# Substitutions in a two-helix minibinder against phosphoglycolate phosphatase

The starting design is a 66-residue minibinder whose two helices lie along a helical stretch near the N-terminus of its target, phosphoglycolate phosphatase from Alphaproteobacteria. All structures and outcomes here are computed predictions, with nothing measured experimentally.

Target sequence: MGRRVIFLKNYWRYIKSIFLNIEAKMSINLKRPVGVLFDWDNTLVDTWPVIHDAMNFTLKKMGYPLWSLEDSKNNVRLSLRESFPGLFGDKWKTARDIFYMRFKKIHLKRLEVLPGAEKLLISMKKKGVYLGVVSNKSGENLRREANHLGWSQYFGKIIGAMDAEEDKPSIKPVQLAVKGSGIDLGQRVWFVGDTKIDMECAYNSGCFPILINKNAPLVEEFGQCMPKIHLMNCDKLKNFFNELR

Starting binder sequence: SMLDKLEREFRETRRAMNNFRRLANEEYRKDPGNPDIIELRRELRRLTRKYRARLREFRRIRRAAQ

Computed backbone of the complex, before any changes:
């Protein structure tokens, strides 16, 4: 009688609360961004052909056996300073100079775009979204690559290593990437990258973390910096973006 | 993932709405003139329309991400 009606009124309040939570999440988390900051290497372009060529050129010059592409991926880190001492011992600086000389000669020639990357940039630009690049690649090399592709036109700022006071995962390069754009950092700015460092950078700067990687993120790898969204490639991100309002 | 979590929340809401509909219909059959039950059933119909619209939007977005 009256107790059943009271129960139904309370149950209805619960249903309303969980549905309002869904609406809030969709409103905040599924809106089109005002800005997108991209990593470069292995997010928009494929740099492994360049790195692999430069690595085997170095190994050959140093008298070492050549590597497979997989060997290069397993043994080369973001910084030669971190990777080369273990590989070459006392001669690591000589190997570094050989690697950089080769890399500089070939990186534009060997530059490959990832499928769907430019179509994604075009789609976002057409919607008035501010685009930027934040990479730990040398700023000089980064800007040369963007110019070589004709992609400098898409980005407001192209920020590489040493351009800001600090590199990723620091907030500093992110702040520099949006400086002068009129955009405030926050969840309406996406940070799109392929590694844990990119997700850490997104969390450190308050940006919305999107992982582009053919492999799903593992909790033991990413820990507290799990991406909010994982997509396999730029075509999938373009499709996701085009469904937002 | 955020999309997986949202999908589970949609499913939980649907289950709760279906159970509520069954219970509210039982009370309505017992007392069709009860103004509280009439209003709750009216509110449920309004929420059902909103739920379906949001679910369609969510499914469109999720398919685009696959």
């Amino acid at each position: 009688m009256g107790r059943r009606v009271i129960f139904l009124k309370n149950y209805w309040r619960y249903i309303k609360s969980i549905f309002l939570n869904i609406e809030a999440k969709m409103s905040i988390n599924l809106k089109r961004p005002v800005g997108v900051l991209f990593d470069w290497d292995n997010t928009l372009v494929d740099t492994w052909p360049v790195i692999h060529d430069a690595m085997n050129f170095t190994l050959k010059k140093m008298g070492y056996p050549l590597w497979s592409l997989e060997d290069s991926k397993n043994n080369v880190r973001l910084s030669l300073r971190e990777s080369f001492p273990g590989l070459f011992g006392d001669k690591w600086k000589t190997a570094r100079d050989i690697f950089y000389m080769r890399f500089k000669k070939i990186h534009l020639k060997r530059l490959e775009v990832l499928p769907g990357a430019e179509k994604l940039l075009i789609s976002m630009k057409k919607k008035g979204v501010y685009l930027g690049v934040v990479s730990n690649k040398s700023g000089e090399n980064l800007r040369r690559e963007a110019n070589h592709l004709g992609w400098s036109q898409y980005f407001g700022k192209i920020i590489g290593a040493m351009d800001a006071e600090e590199d990723k995962p620091s907030i500093k390069p992110v702040q520099l990437a949006v400086k002068g754009s009129g955009i405030d950092l926050g969840q309406r700015v996406w940070f799109v990258g392929d590694t844990k460092i990119d997700m850490e950078c997104a969390y450190n700067s308050g940006c919305f973390p999107i992982l582009i990687n053919k492999n799903a993120p593992l909790v033991e790898e990413f820990g507290q910096c799990m991406p909010k969204i994982h997509l396999m490639n730029c075509d999938k991100l373009k499709n996701f973006f085009n469904e937002l309002r | 993932s955020m999309l997986d979590k949202l999908e589970r929340e949609f499913r939980e809401t649907r289950r709760a709405m279906n159970n509520f509909r069954r219970l509210a219909n039982e009370e309505y059959r017992k007392d069709p003139g009860n103004p509280d039950i009439i209003e709750l059933r009216r509110e449920l119909r309004r929420l059902t329309r909103k739920y379906r619209a949001r679910l369609r939007e969510f499914r469109r977005i999720r398919r685009a991400a696959q």

The target offers a hydrophobic stripe running from Leu8 through Trp12, Ile15, Phe19 and Ile22 to Met26, and the binder covers it, with salt bridges along the edges. Near the binder's termini, its Met2 and Ile61 also reach the target's C-terminal region. Each variant makes two substitutions in the incumbent, the best binder so far.

## Phenylalanine 10 to leucine, tyrosine 51 to phenylalanine

Binder Phe10 rests on target Ile22 and Met26, and Tyr51 on target Phe19. The prediction is essentially unchanged, so the starting design stays. Leu10 reaches only Ile22, while Phe51 still covers Phe19, suggesting that the tyrosine hydroxyl is dispensable.

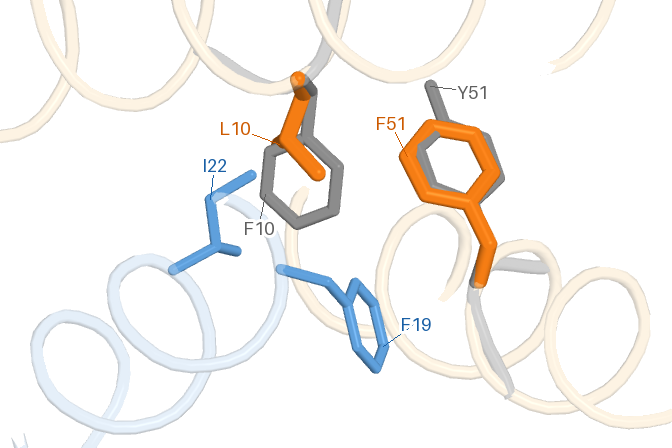
Phenylalanine 10 to leucine and tyrosine 51 to phenylalanine, overlaid near target Phe19 and Ile22, with old side chains gray, new ones orange and target residues blue. Each close-up shows one of several predicted models, with close polar atoms joined by dashes; the discussion ignores those that don't recur across predictions.

## Leucine 3 to proline, glutamate 43 to aspartate

Binder Leu3 grazes target Leu30, and Glu43 lies against target Trp12, hydrogen-bonding to it. The calculation has no real preference, and neither substitution is kept. Pro3 makes no lasting contact, and Asp43 touches Trp12 without the hydrogen bond, which may therefore be worth little.

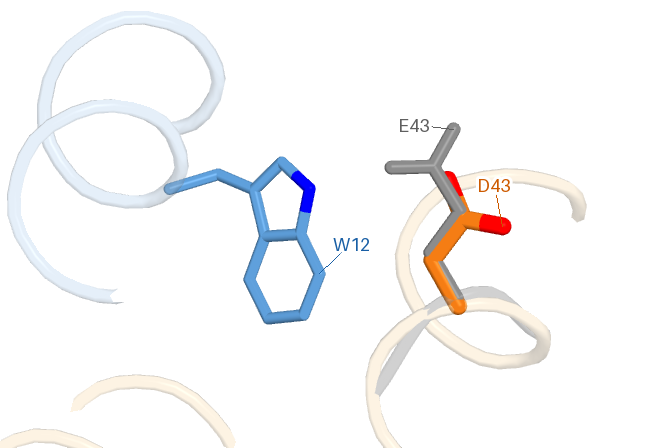
Glutamate 43 to aspartate, overlaid beside target Trp12.

## Methionine 2 to isoleucine, glutamate 43 to glycine

Binder Met2 touches target Asn29, Phe208 and Ile229 and shares a backbone hydrogen bond with target Lys228; Glu43 bonds to target Trp12. The result is a large predicted gain, and this variant becomes the incumbent.

Ile2 keeps all those partners except Phe208, while Gly43 hardly reaches Trp12. Binder Leu3, Leu6 and Asn19 gain packing against target Leu30, Met26 and Tyr11, respectively. The first helix may be seating better, though neither substitution can be credited alone.

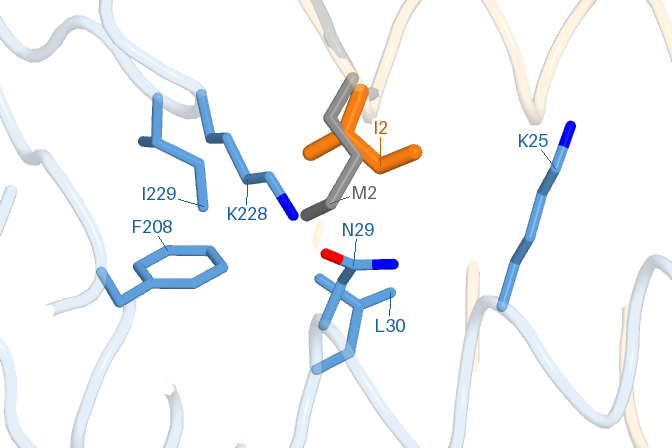
Methionine 2 to isoleucine among target Asn29, Phe208, Lys228 and Ile229.

## Lysine 50 to serine, isoleucine 61 to tyrosine

Binder Lys50 leans on target Phe19, and Ile61 nestles among target Leu30, Phe240, Glu243 and Leu244. This variant is predicted to bind much more weakly. Ser50 still meets Phe19, but Tyr61 retains only Leu30, and binder Leu3 and Leu6 lose packing nearby. The ring is probably too bulky for this niche.

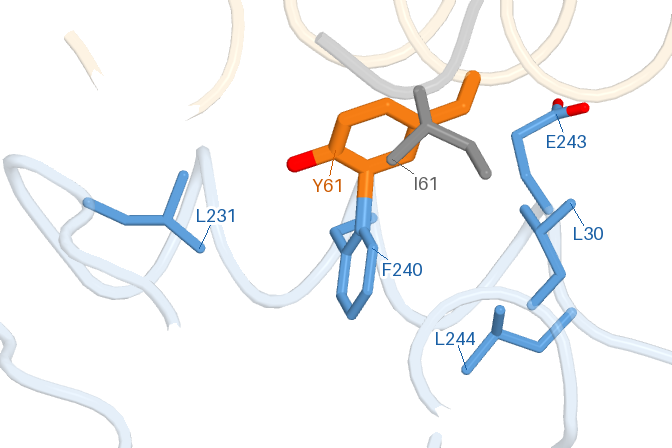
Isoleucine 61 to tyrosine near target Leu30, Phe240, Glu243 and Leu244.

## Glutamate 27 to tyrosine, isoleucine 61 to glutamate

Binder Glu27 touches target Leu8 and forms a salt bridge with target Arg4; Ile61 occupies its largely hydrophobic niche. The predicted effect is strongly negative. Tyr27 keeps both neighbors without the salt bridge, and Glu61 loses the niche altogether, plausibly because burying a carboxylate near target Glu243 is costly.

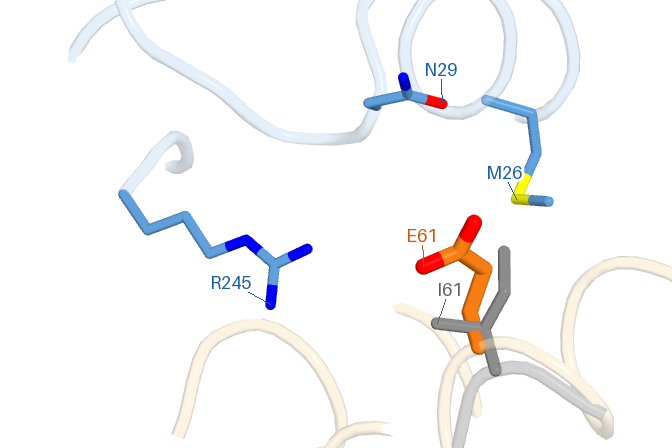
Isoleucine 61 to glutamate, overlaid near target Met26, Asn29 and Arg245.

## Phenylalanine 20 to glycine, aspartate 36 to serine

Binder Phe20 sits among target Leu8, Tyr11, Trp12 and Ile15, while Asp36 contacts target Val5 and pairs with target Lys9. The calculation heavily disfavors the variant. Both new residues make only glancing contact. Losing the ring and the salt bridge is the likely cost, and glycine may also loosen the helix.

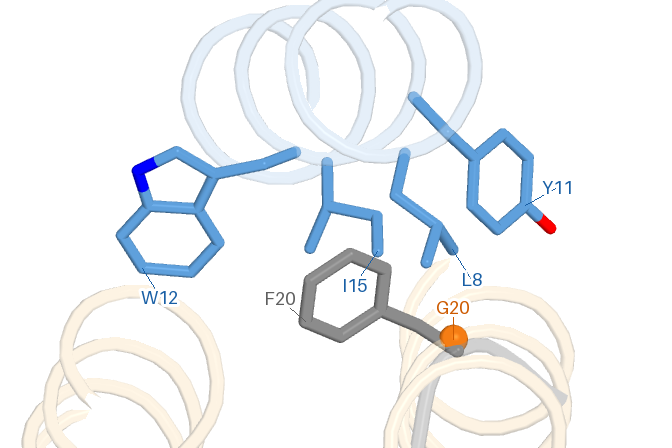
Phenylalanine 20 to glycine among target Leu8, Tyr11, Trp12 and Ile15.

## Leucine 44 to isoleucine, arginine 54 to tyrosine

Binder Leu44 contacts target Trp12; Arg54 stretches across target Phe19 and Met26 and forms a salt bridge with target Glu23. A large predicted loss follows. Ile44 keeps Trp12, and Tyr54 preserves the packing but offers Glu23 only a hydrogen bond. The charge at 54 may matter, even though binder Lys50 now pairs with Glu23.

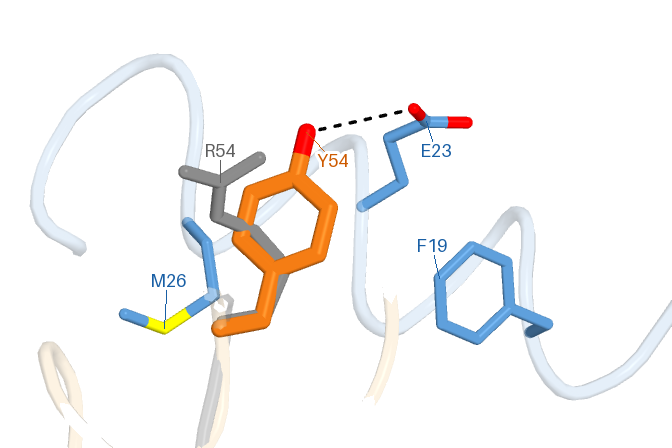
Arginine 54 to tyrosine, overlaid near target Phe19, Glu23 and Met26.

## Arginine 11 to lysine, arginine 54 to lysine

Binder Arg11 has no consistent target partner, whereas Arg54 pairs with target Glu23. By the model, this variant is far less likely to bind. Lys11 stays off the interface, and Lys54 touches target Phe19 and Met26 but misses Glu23. Charge alone seems insufficient; arginine's reach and broad guanidinium group probably count.

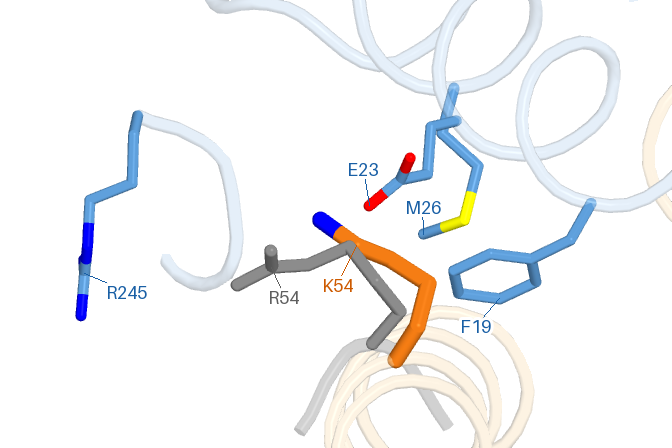
Arginine 54 to lysine near target Phe19, Glu23, Met26 and Arg245.

## Asparagine 19 to arginine, alanine 64 to lysine

Binder Asn19 hydrogen-bonds to target Tyr11, and Ala64 tucks against target Asn239 and Glu243. The predicted loss is large. Arg19 touches Tyr11 without the bond, Lys64 finds no stable partner, and binder Ile2 loses its backbone bond to target Lys228. Long cationic side chains may fit poorly at one or both sites.

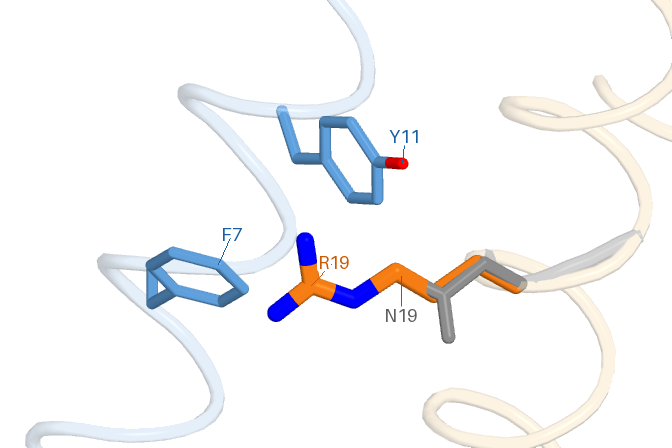
Asparagine 19 to arginine, overlaid near target Phe7 and Tyr11.

## Phenylalanine 20 to tyrosine, isoleucine 61 to leucine

Binder Phe20 and Ile61 fill the patches around target Trp12 and Phe240, respectively. The predicted effect is negative. Both replacements keep the same partners, so their contacts do not explain the result, although binder Leu23 slips off target Leu8 and binder Ala65 loosens against Phe240.

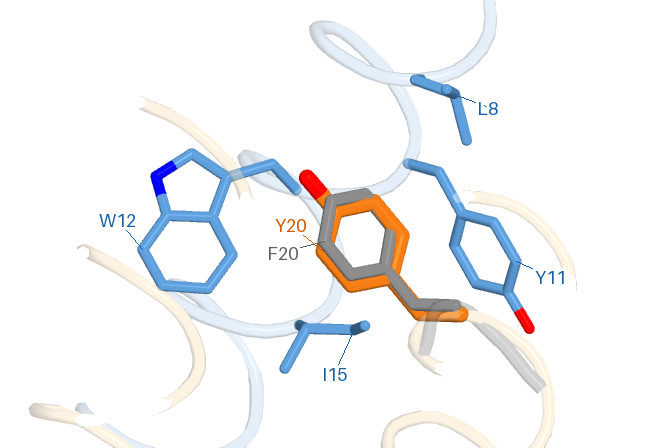
Phenylalanine 20 to tyrosine among target Leu8, Tyr11, Trp12 and Ile15.

## Glutamate 9 to leucine, arginine 62 to tyrosine

Binder Glu9 lies against target Ile22 and Lys25, forming a salt bridge with the latter; Arg62 makes no lasting contact. This variant is predicted to bind more tightly and becomes the incumbent.

Leu9 keeps both neighbors without the salt bridge, and Tyr62 stays off the target. Leucine may better suit Ile22 and the aliphatic stem of Lys25, but an indirect contribution from Tyr62 cannot be excluded.

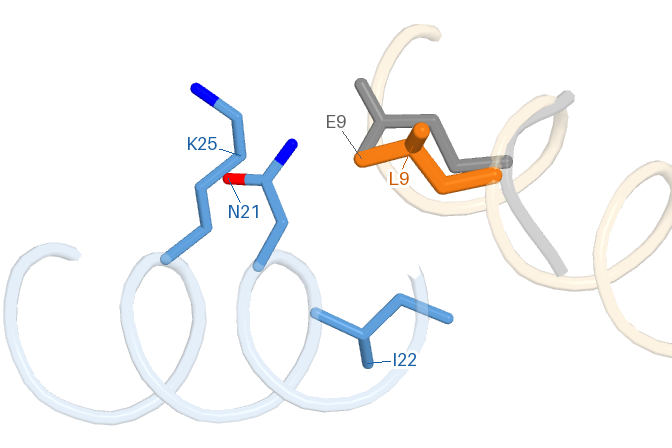
Glutamate 9 to leucine near target Asn21, Ile22 and Lys25.

## Leucine 40 to asparagine, alanine 65 to leucine

Binder Leu40 presses against target Leu8 and Trp12, while Ala65 skims target Leu231 and Phe240. The calculation disfavors the pair. Leu65 now packs against both its neighbors, but Asn40 loses Trp12 and scarcely reaches Leu8. A polar residue on the hydrophobic stripe probably costs more than the added packing returns.

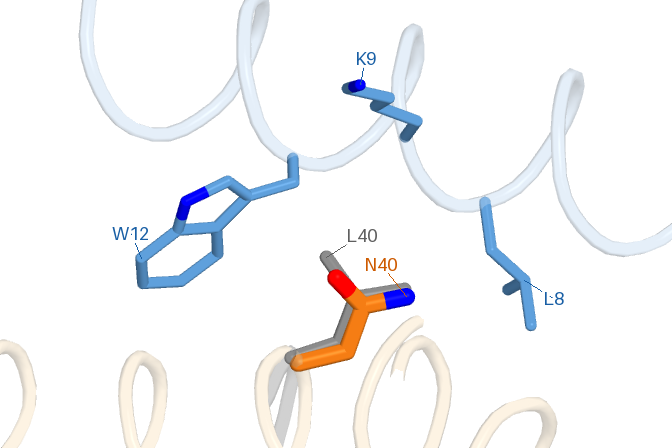
Leucine 40 to asparagine near target Leu8, Lys9 and Trp12.

## Phenylalanine 20 to isoleucine, leucine 44 to valine

Binder Phe20 and Leu44 both contact target Trp12, with Phe20 also reaching target Leu8, Tyr11 and Ile15. The predicted effect is about neutral, and the incumbent stays. Ile20 gives up only Leu8 and Val44 keeps Trp12, so smaller hydrophobic residues appear adequate here.

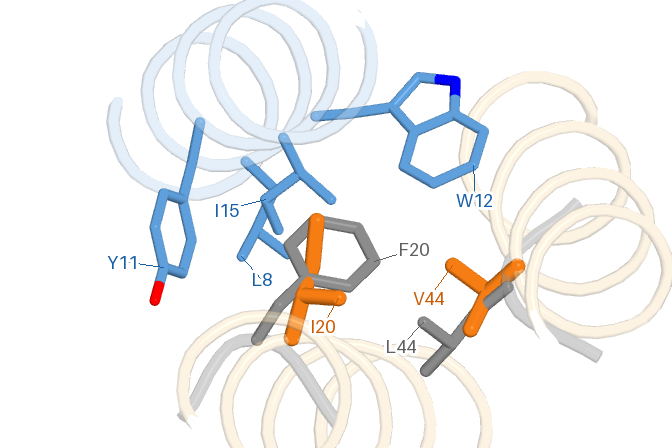
Phenylalanine 20 to isoleucine and leucine 44 to valine around target Leu8, Tyr11, Trp12 and Ile15.

## Tyrosine 51 to alanine, arginine 54 to tryptophan

Binder Tyr51 and Arg54 both cover target Phe19, and Arg54 pairs with target Glu23. The variant is predicted to bind more weakly. Ala51 hardly reaches Phe19, while Trp54 adds target Ile22 but has no salt bridge. The extra hydrophobic contact apparently cannot repay those losses.

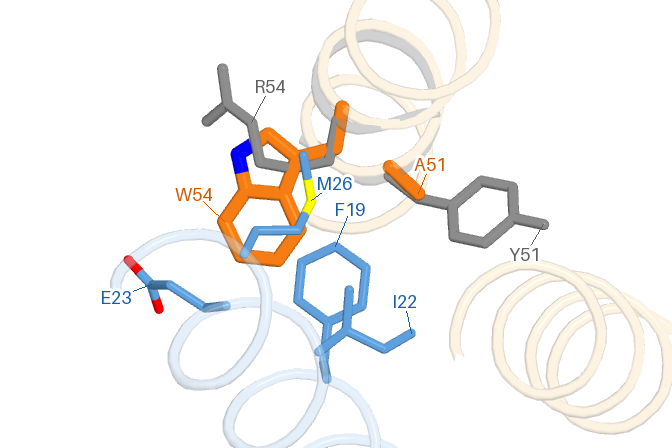
Tyrosine 51 to alanine and arginine 54 to tryptophan near target Phe19, Ile22, Glu23 and Met26.

## Threonine 13 to asparagine, alanine 65 to phenylalanine

Binder Thr13 rests on target Ile18, and Ala65 lightly brushes target Leu231 and Phe240. The calculation strongly disfavors this variant. Both new residues nevertheless gain contacts: Asn13 bonds to the backbone of target Ile15, and Phe65 lies against target Ile229, Leu231 and Phe240. The cause is uncertain, but an amide now sits among hydrophobic groups, and binder Ile2 loses its backbone bond to target Lys228.

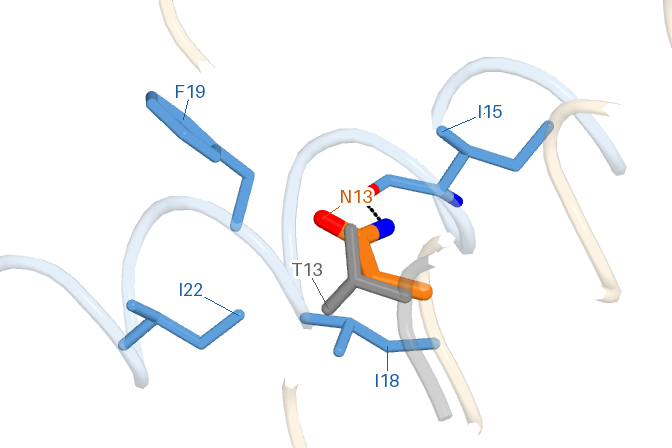
Threonine 13 to asparagine among target Ile15, Ile18, Phe19 and Ile22.

## The final design and what the target wants

The best design carries methionine 2 to isoleucine, glutamate 43 to glycine, glutamate 9 to leucine and arginine 62 to tyrosine. The calculation strongly favors it over the start and is confident in its interface.

Final binder sequence: SILDKLERLFRETRRAMNNFRRLANEEYRKDPGNPDIIELRRGLRRLTRKYRARLREFRRIYRAAQ

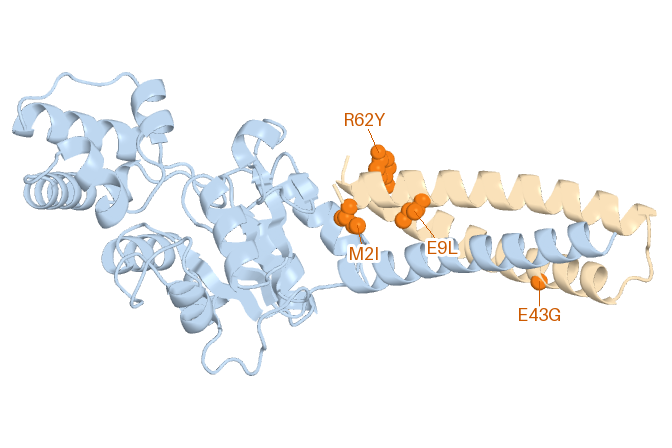
The final complex, with the target pale blue, the binder pale orange and side chains that differ from the start as orange spheres.

The predictions favor hydrophobic cover along the target's helix, supplied by binder positions 6, 9, 10, 20, 40, 44, 47 and 51. Smaller hydrophobic residues are tolerated at 10, 20 and 44. Two binder positions look more exacting: every variant replacing Ile61 in its niche, or Arg54 opposite target Glu23, is disfavored. The favored designs also keep the hydrogen bonds from binder Asn19 to target Tyr11 and from the backbone of binder Ile2 to target Lys228.

The predictions argue against glycine or tyrosine at binder position 20, asparagine at 13 or 40, and bulky residues at 64 or 65, even where these add contacts. Because the substitutions come in pairs, each single-position preference remains an inference.